The starting design was a helical minibinder of 76 residues, modelled against a bacterial CMP/dCMP-type deaminase domain-containing protein.

Target sequence: MRKTTLDQLPAADRQLVEAAAAARENAYTPYSNHKVGSAVRTRSGRVFAACNVEVVTLQQSVHAERNAVMAMAAAGERQIDAIVCHGPYSGVPCAECRQVIWEFCCDDPDVAIIGSTLDGEIELMTIGEIYPSPYGPGTKGIDPRKF

Starting binder sequence: GLEYYLDELDELADLMREKGMDEETIDRDISRFADQLKRNELALRAYDFDIERLFEAADNGDQKKTEEIFPSIFFN

The binder's third helix lay against target Val92, Ala95 and Arg98, and the end of its second helix met target Glu96. Its fourth helix and C-terminus reached among the target loops bearing His34, His63 and Tyr89. All structures were predicted, and each effect came from comparing computed interfaces, not from measurement.

The first mutant combined Y47K and R53E in the third helix. Binder Tyr47 had rested on target Ala95, while binder Arg53 had touched target Val92, close to the like charge of target Arg98. The pair was predicted to be severely damaging, and no reliable bound arrangement emerged. Placing a charge against the alanine's methyl group may have outweighed any relief of repulsion, but the two effects were not separated.

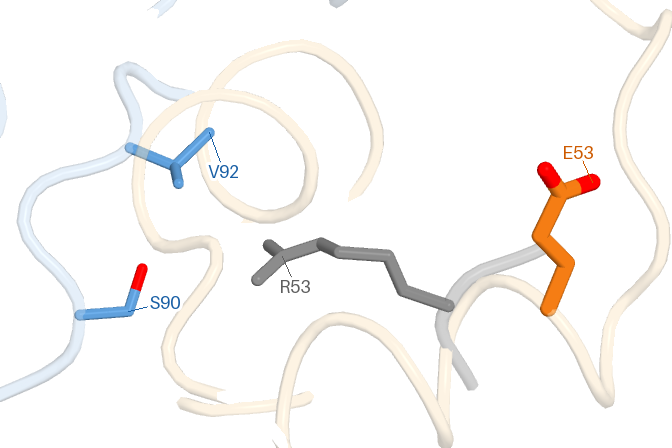
R53E overlaid on the earlier pose near target Ser90 and Val92, with the old side chain gray, the new one orange and target residues blue. The close-ups each come from a single predicted structure, whose polar contacts are dashed; the text goes by what most predictions agree on, which may be fewer bonds.

A46L and D50P changed the same helix. Binder Ala46 had nestled against target Ala95 and Tyr131, with a backbone hydrogen bond to target Arg98, the salt-bridge partner of binder Asp50. This mutant underperformed badly in silico and could not be placed with confidence. Proline removed the charge and probably disturbed the helix, and leucine may have been too bulky for the site.

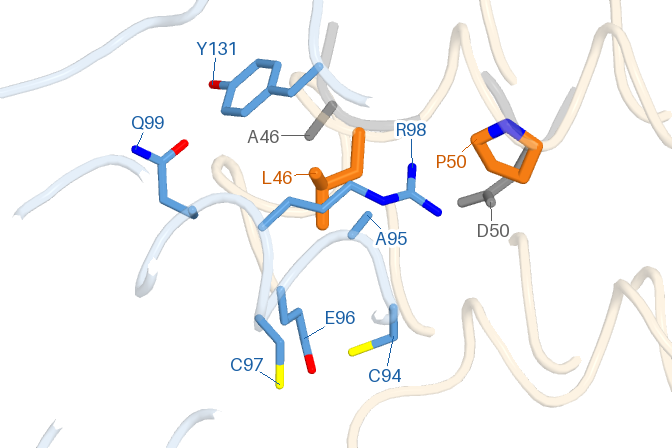
A46L and D50P superimposed on the earlier pose, with target Ala95, Arg98 and Tyr131.

In the second helix, Q36T replaced a glutamine that only grazed target Glu96. Predicted affinity was lower. Threonine made the same marginal contact, while binder Arg39 gained target Gln59 and binder Arg45 lost target Ser133. A beta-branched residue may have suited the helix less well, though the contacts offered no clear cause.

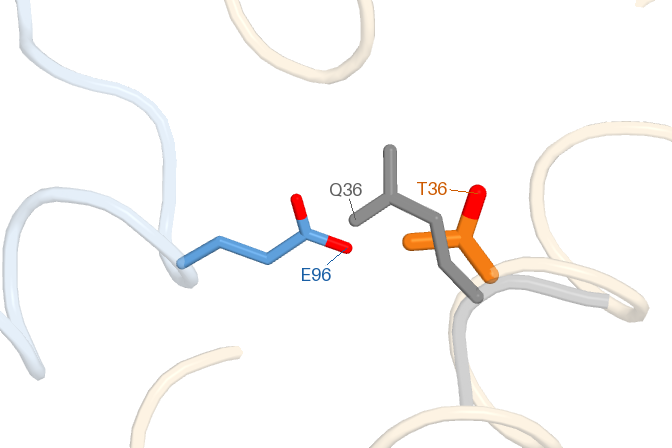
Q36T beside target Glu96.

Y47L exchanged the aromatic ring lying on target Ala95 for a smaller aliphatic group. The mutant was predicted to bind worse. Leucine still reached that alanine, but binder Ala46 no longer did, and binder Phe49 picked up target Arg98. This suggested that a flat ring helped seat the third helix in a way leucine could not.

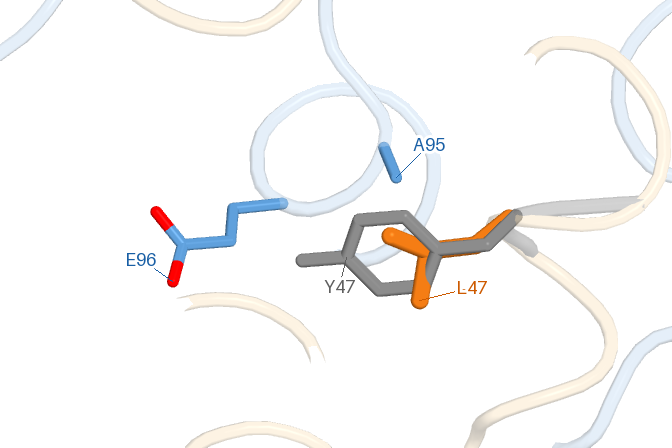
Y47L with target Ala95 and Glu96.

The next mutant paired D50R, at the salt bridge to target Arg98, with F75Y, where the binder's ring had leaned on target Ser32 and His34. It was expected to be a far weaker binder, and its position on the target was uncertain. Turning an attractive charge pair into two neighbouring arginines was a plausible cause, although the added tyrosine hydroxyl could also have contributed.

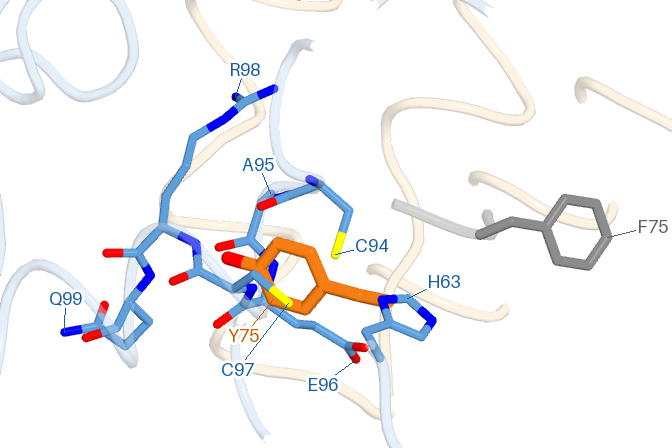
F75Y laid onto the earlier pose, with target His63 and Cys94 through Gln99.

Y47R, made alone, put arginine in place of the tyrosine covering target Ala95. Predicted affinity was much lower, with no dependable model of the complex. As with the earlier lysine, a long cationic side chain seemed a poor partner for this small nonpolar patch, and here no second mutation shared the blame.

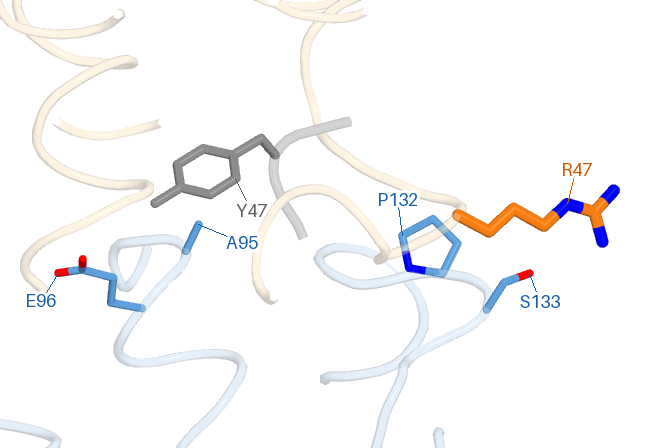
Y47R overlaid on the earlier pose near target Ala95, Glu96, Pro132 and Ser133.

In the fourth helix, E68D shortened a glutamate that had skimmed target Tyr89 and Ser90. The mutation was predicted to be tolerated, leaving the outcome essentially unchanged. Aspartate sat more closely against target Tyr89, but that contact apparently added little. The starting design remained the running best.

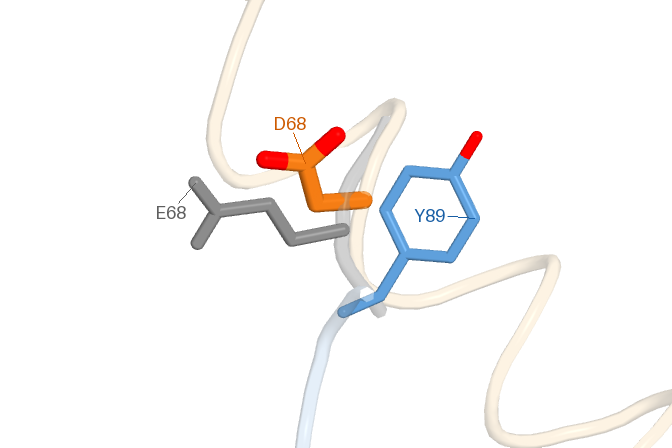
E68D next to target Tyr89.

L42M and Y47F came together, one at a loop leucine touching target Tyr135 and the other at the tyrosine on target Ala95. This mutant outperformed the starting design in silico and became the running best, so both mutations were carried forward. Each new side chain kept its predecessor's partner, while binder Arg39 gained target Gln59 and binder Phe49 gained target Arg98. Each of those gains had also appeared in an unfavorable mutant, so neither alone explained the result. Keeping the ring without its hydroxyl may have suited the nonpolar patch, or flexible methionine may have fitted better; the credit could not be assigned.

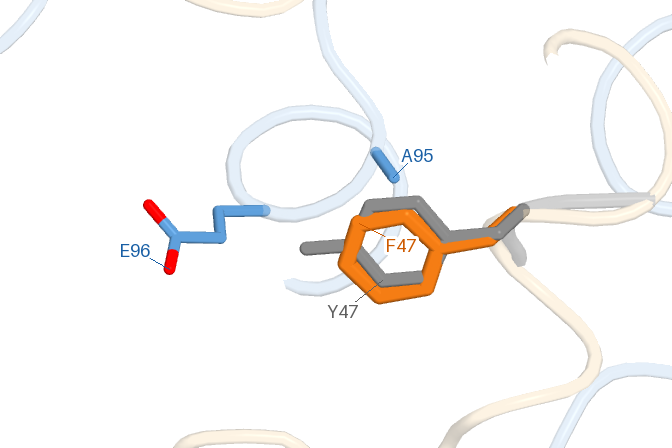
Y47F against target Ala95 and Glu96.

A43I enlarged a residue in the loop before the third helix, where alanine had scarcely reached target Gln99 and Tyr131. It was predicted to be advantageous and joined L42M and Y47F in the running best. Isoleucine pressed against target Glu96 and Gln99, probably filling space along the nonpolar stems of their side chains. That packing appeared to outweigh the loss of the salt bridge between binder Arg39 and target Glu96.

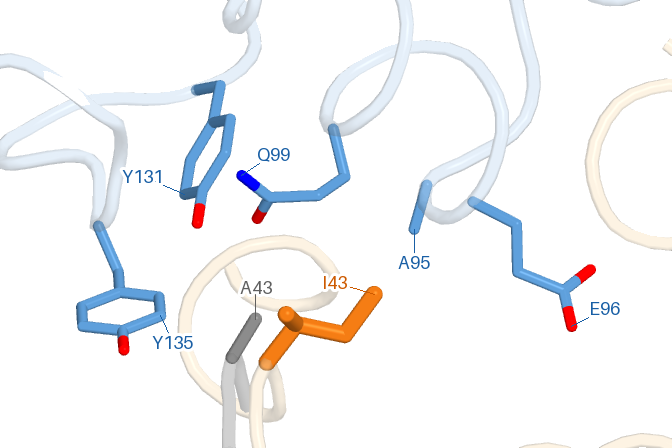
A43I among target Ala95, Glu96, Gln99, Tyr131 and Tyr135.

F47P and F75V replaced two binder rings, the first on target Ala95 and the second on target Ser32 and His34. The mutant was predicted to bind far worse than the running best, and no trustworthy placement was found. Proline likely strained the third helix, and valine offered less surface than phenylalanine. Either change, or both, could have been responsible.

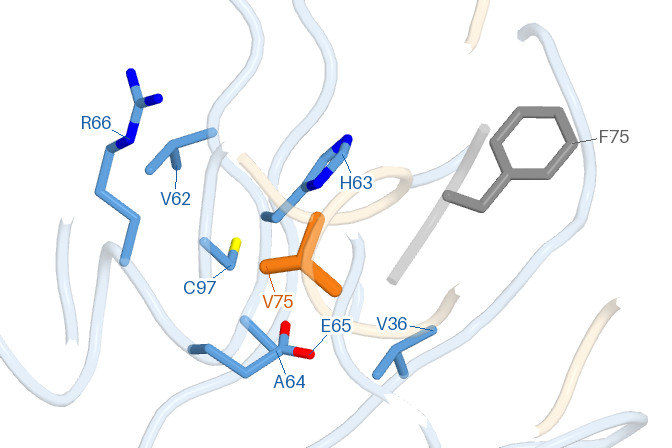
F75V superimposed on the earlier pose, with target Val36, His63, Glu65 and Cys97.

Another double mutant carried E68R and N76H. Binder Glu68 had lightly brushed target Tyr89 and Ser90, whereas the binder's terminal Asn76 had fitted against target Cys85 and Pro93 and hydrogen bonded to the backbone of target Ser90 and Val92. Predicted affinity was far lower, despite several new hydrogen bonds. Binder Arg68 bonded to the backbone of target Tyr89, and binder His76 touched target His63 and bonded to target Glu65 and the backbone of target Ala64 and Val92. However, most of the asparagine's contacts vanished, as did the backbone hydrogen bond from binder Phe74 to target His63. The larger histidine may have displaced the tail, though its effect was not isolated.

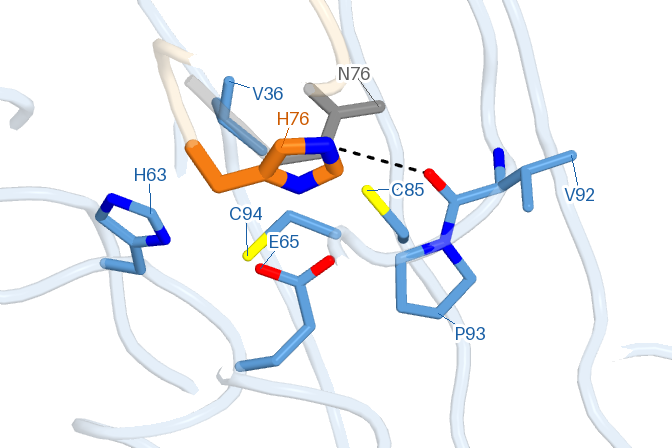
N76H among target His63, Glu65, Cys85, Val92 and Pro93.

R39S and F49I altered an arginine resting on target Gln59 and a phenylalanine spanning target Met1, Val92, Arg98 and Ile130. Together they were predicted to be highly damaging. Serine held no lasting contact and isoleucine retained only target Ile130, while binder Gln36 settled against target Glu96. Losing the ring's broad coverage was a likely cause, with a possible contribution from the serine.

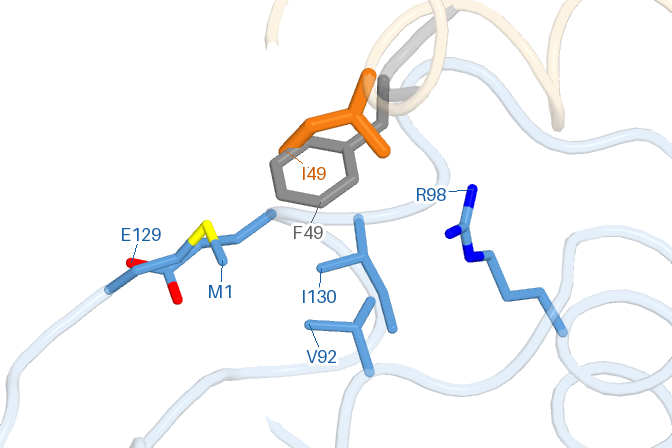
F49I with target Met1, Val92, Arg98 and Ile130.

S72I changed a fourth-helix serine that had made only glancing contact with target Ser90, Val92 and Cys94. The mutant underperformed by a wide margin in silico. Isoleucine made fuller contact with target Ser90 and Val92, and nothing was lost elsewhere, so the contacts did not explain the result. Crowding beside the target loop was one possibility.

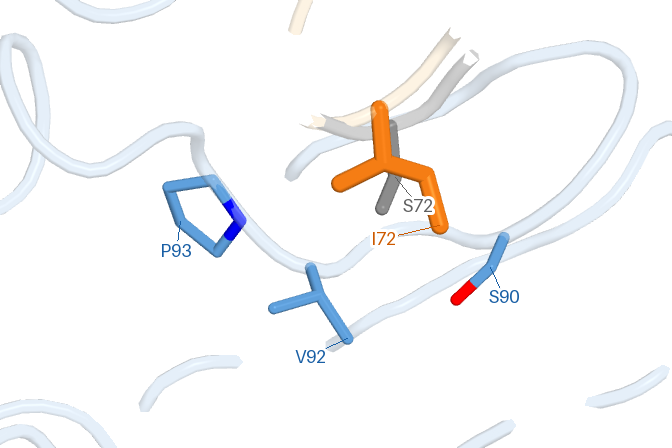
S72I beside target Ser90, Val92 and Pro93.

D50E added one methylene to the binder side chain paired with target Arg98. The result was expected to be a much weaker binder. Glutamate preserved the salt bridge, but binder Ala46 lost its contact with target Ala95. The extra length probably nudged the helix out of position, implying that reach mattered here as well as charge.

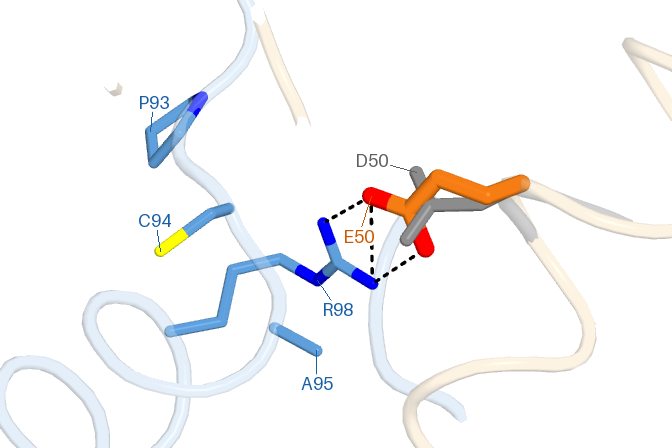
D50E with target Pro93, Cys94, Ala95 and Arg98.

F49M substituted a flexible chain for the ring lying across target Met1, Val92, Arg98 and Ile130. This mutant was predicted to bind worse. Like isoleucine before it, methionine kept only target Ile130, suggesting that hydrophobicity was insufficient without the breadth of an aromatic ring.

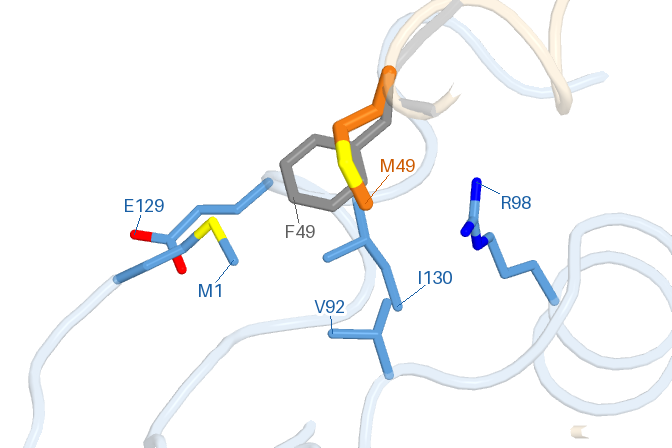
F49M near target Met1, Val92, Arg98 and Ile130.

D50M and P71D replaced the aspartate bridging to target Arg98 and a fourth-helix proline lying against target Tyr89. Predicted affinity was much lower, and the bound arrangement was unresolved. Methionine could not form the salt bridge, and aspartate was presumably a poorer partner than proline for an aromatic ring, but their shares of the loss were unknown.

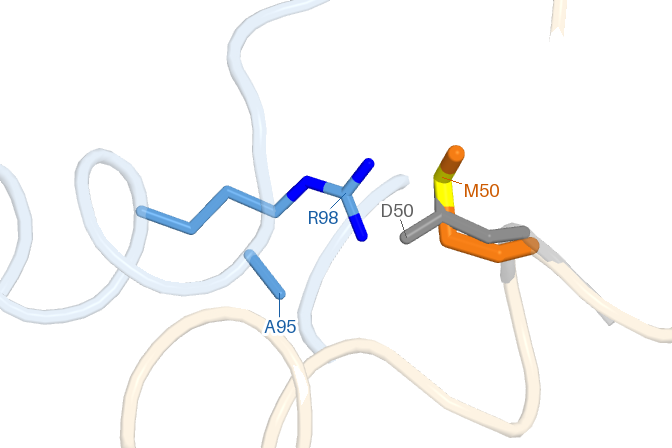
D50M laid onto the earlier pose beside target Ala95 and Arg98.

The best design overall carried L42M, A43I and Y47F. It was predicted to bind far better than the starting design, and its interface was modelled with confidence.

Final binder sequence: GLEYYLDELDELADLMREKGMDEETIDRDISRFADQLKRNEMILRAFDFDIERLFEAADNGDQKKTEEIFPSIFFN

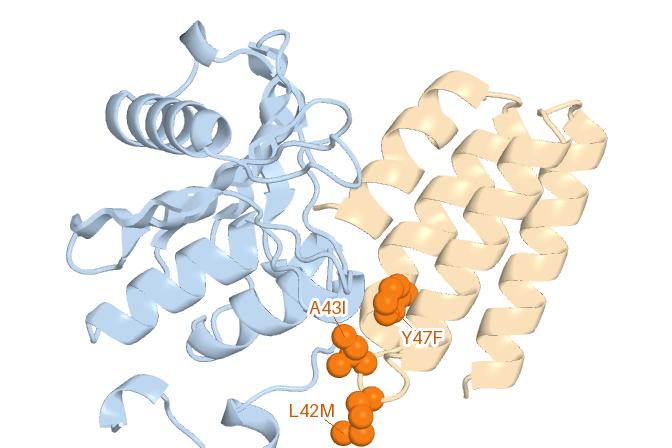
The whole final complex, with the target pale blue, the binder pale orange and the side chains from L42M, A43I and Y47F as orange spheres.

The predictions favored a binder seated closely over target Ala95 and Arg98. On the binder, that meant a small Ala46, aromatic rings at positions 47 and 49, and the short acidic side chain of Asp50. A larger hydrophobic residue at binder position 43 helped beside target Glu96 and Gln99, while binder Met42 and Phe47 were supported only as a pair. The best design also kept the hydrogen bond from binder Asn40 to target Glu96 and held the target loops through binder Pro71, the Phe74 backbone, the Phe75 ring and the Asn76 amide, although none of these was tested alone.

The predictions argued against arginine or leucine at binder position 47, a nonaromatic side chain at 49, lengthening the acid at 50, threonine at 36 and a bulky isoleucine at 72. Mutants that put proline in the third helix or removed the acid at 50 also fared poorly, always alongside a second mutation. New contacts did not by themselves raise predicted affinity, and the favored changes left both the third helix and the C-terminal tail seated on the target.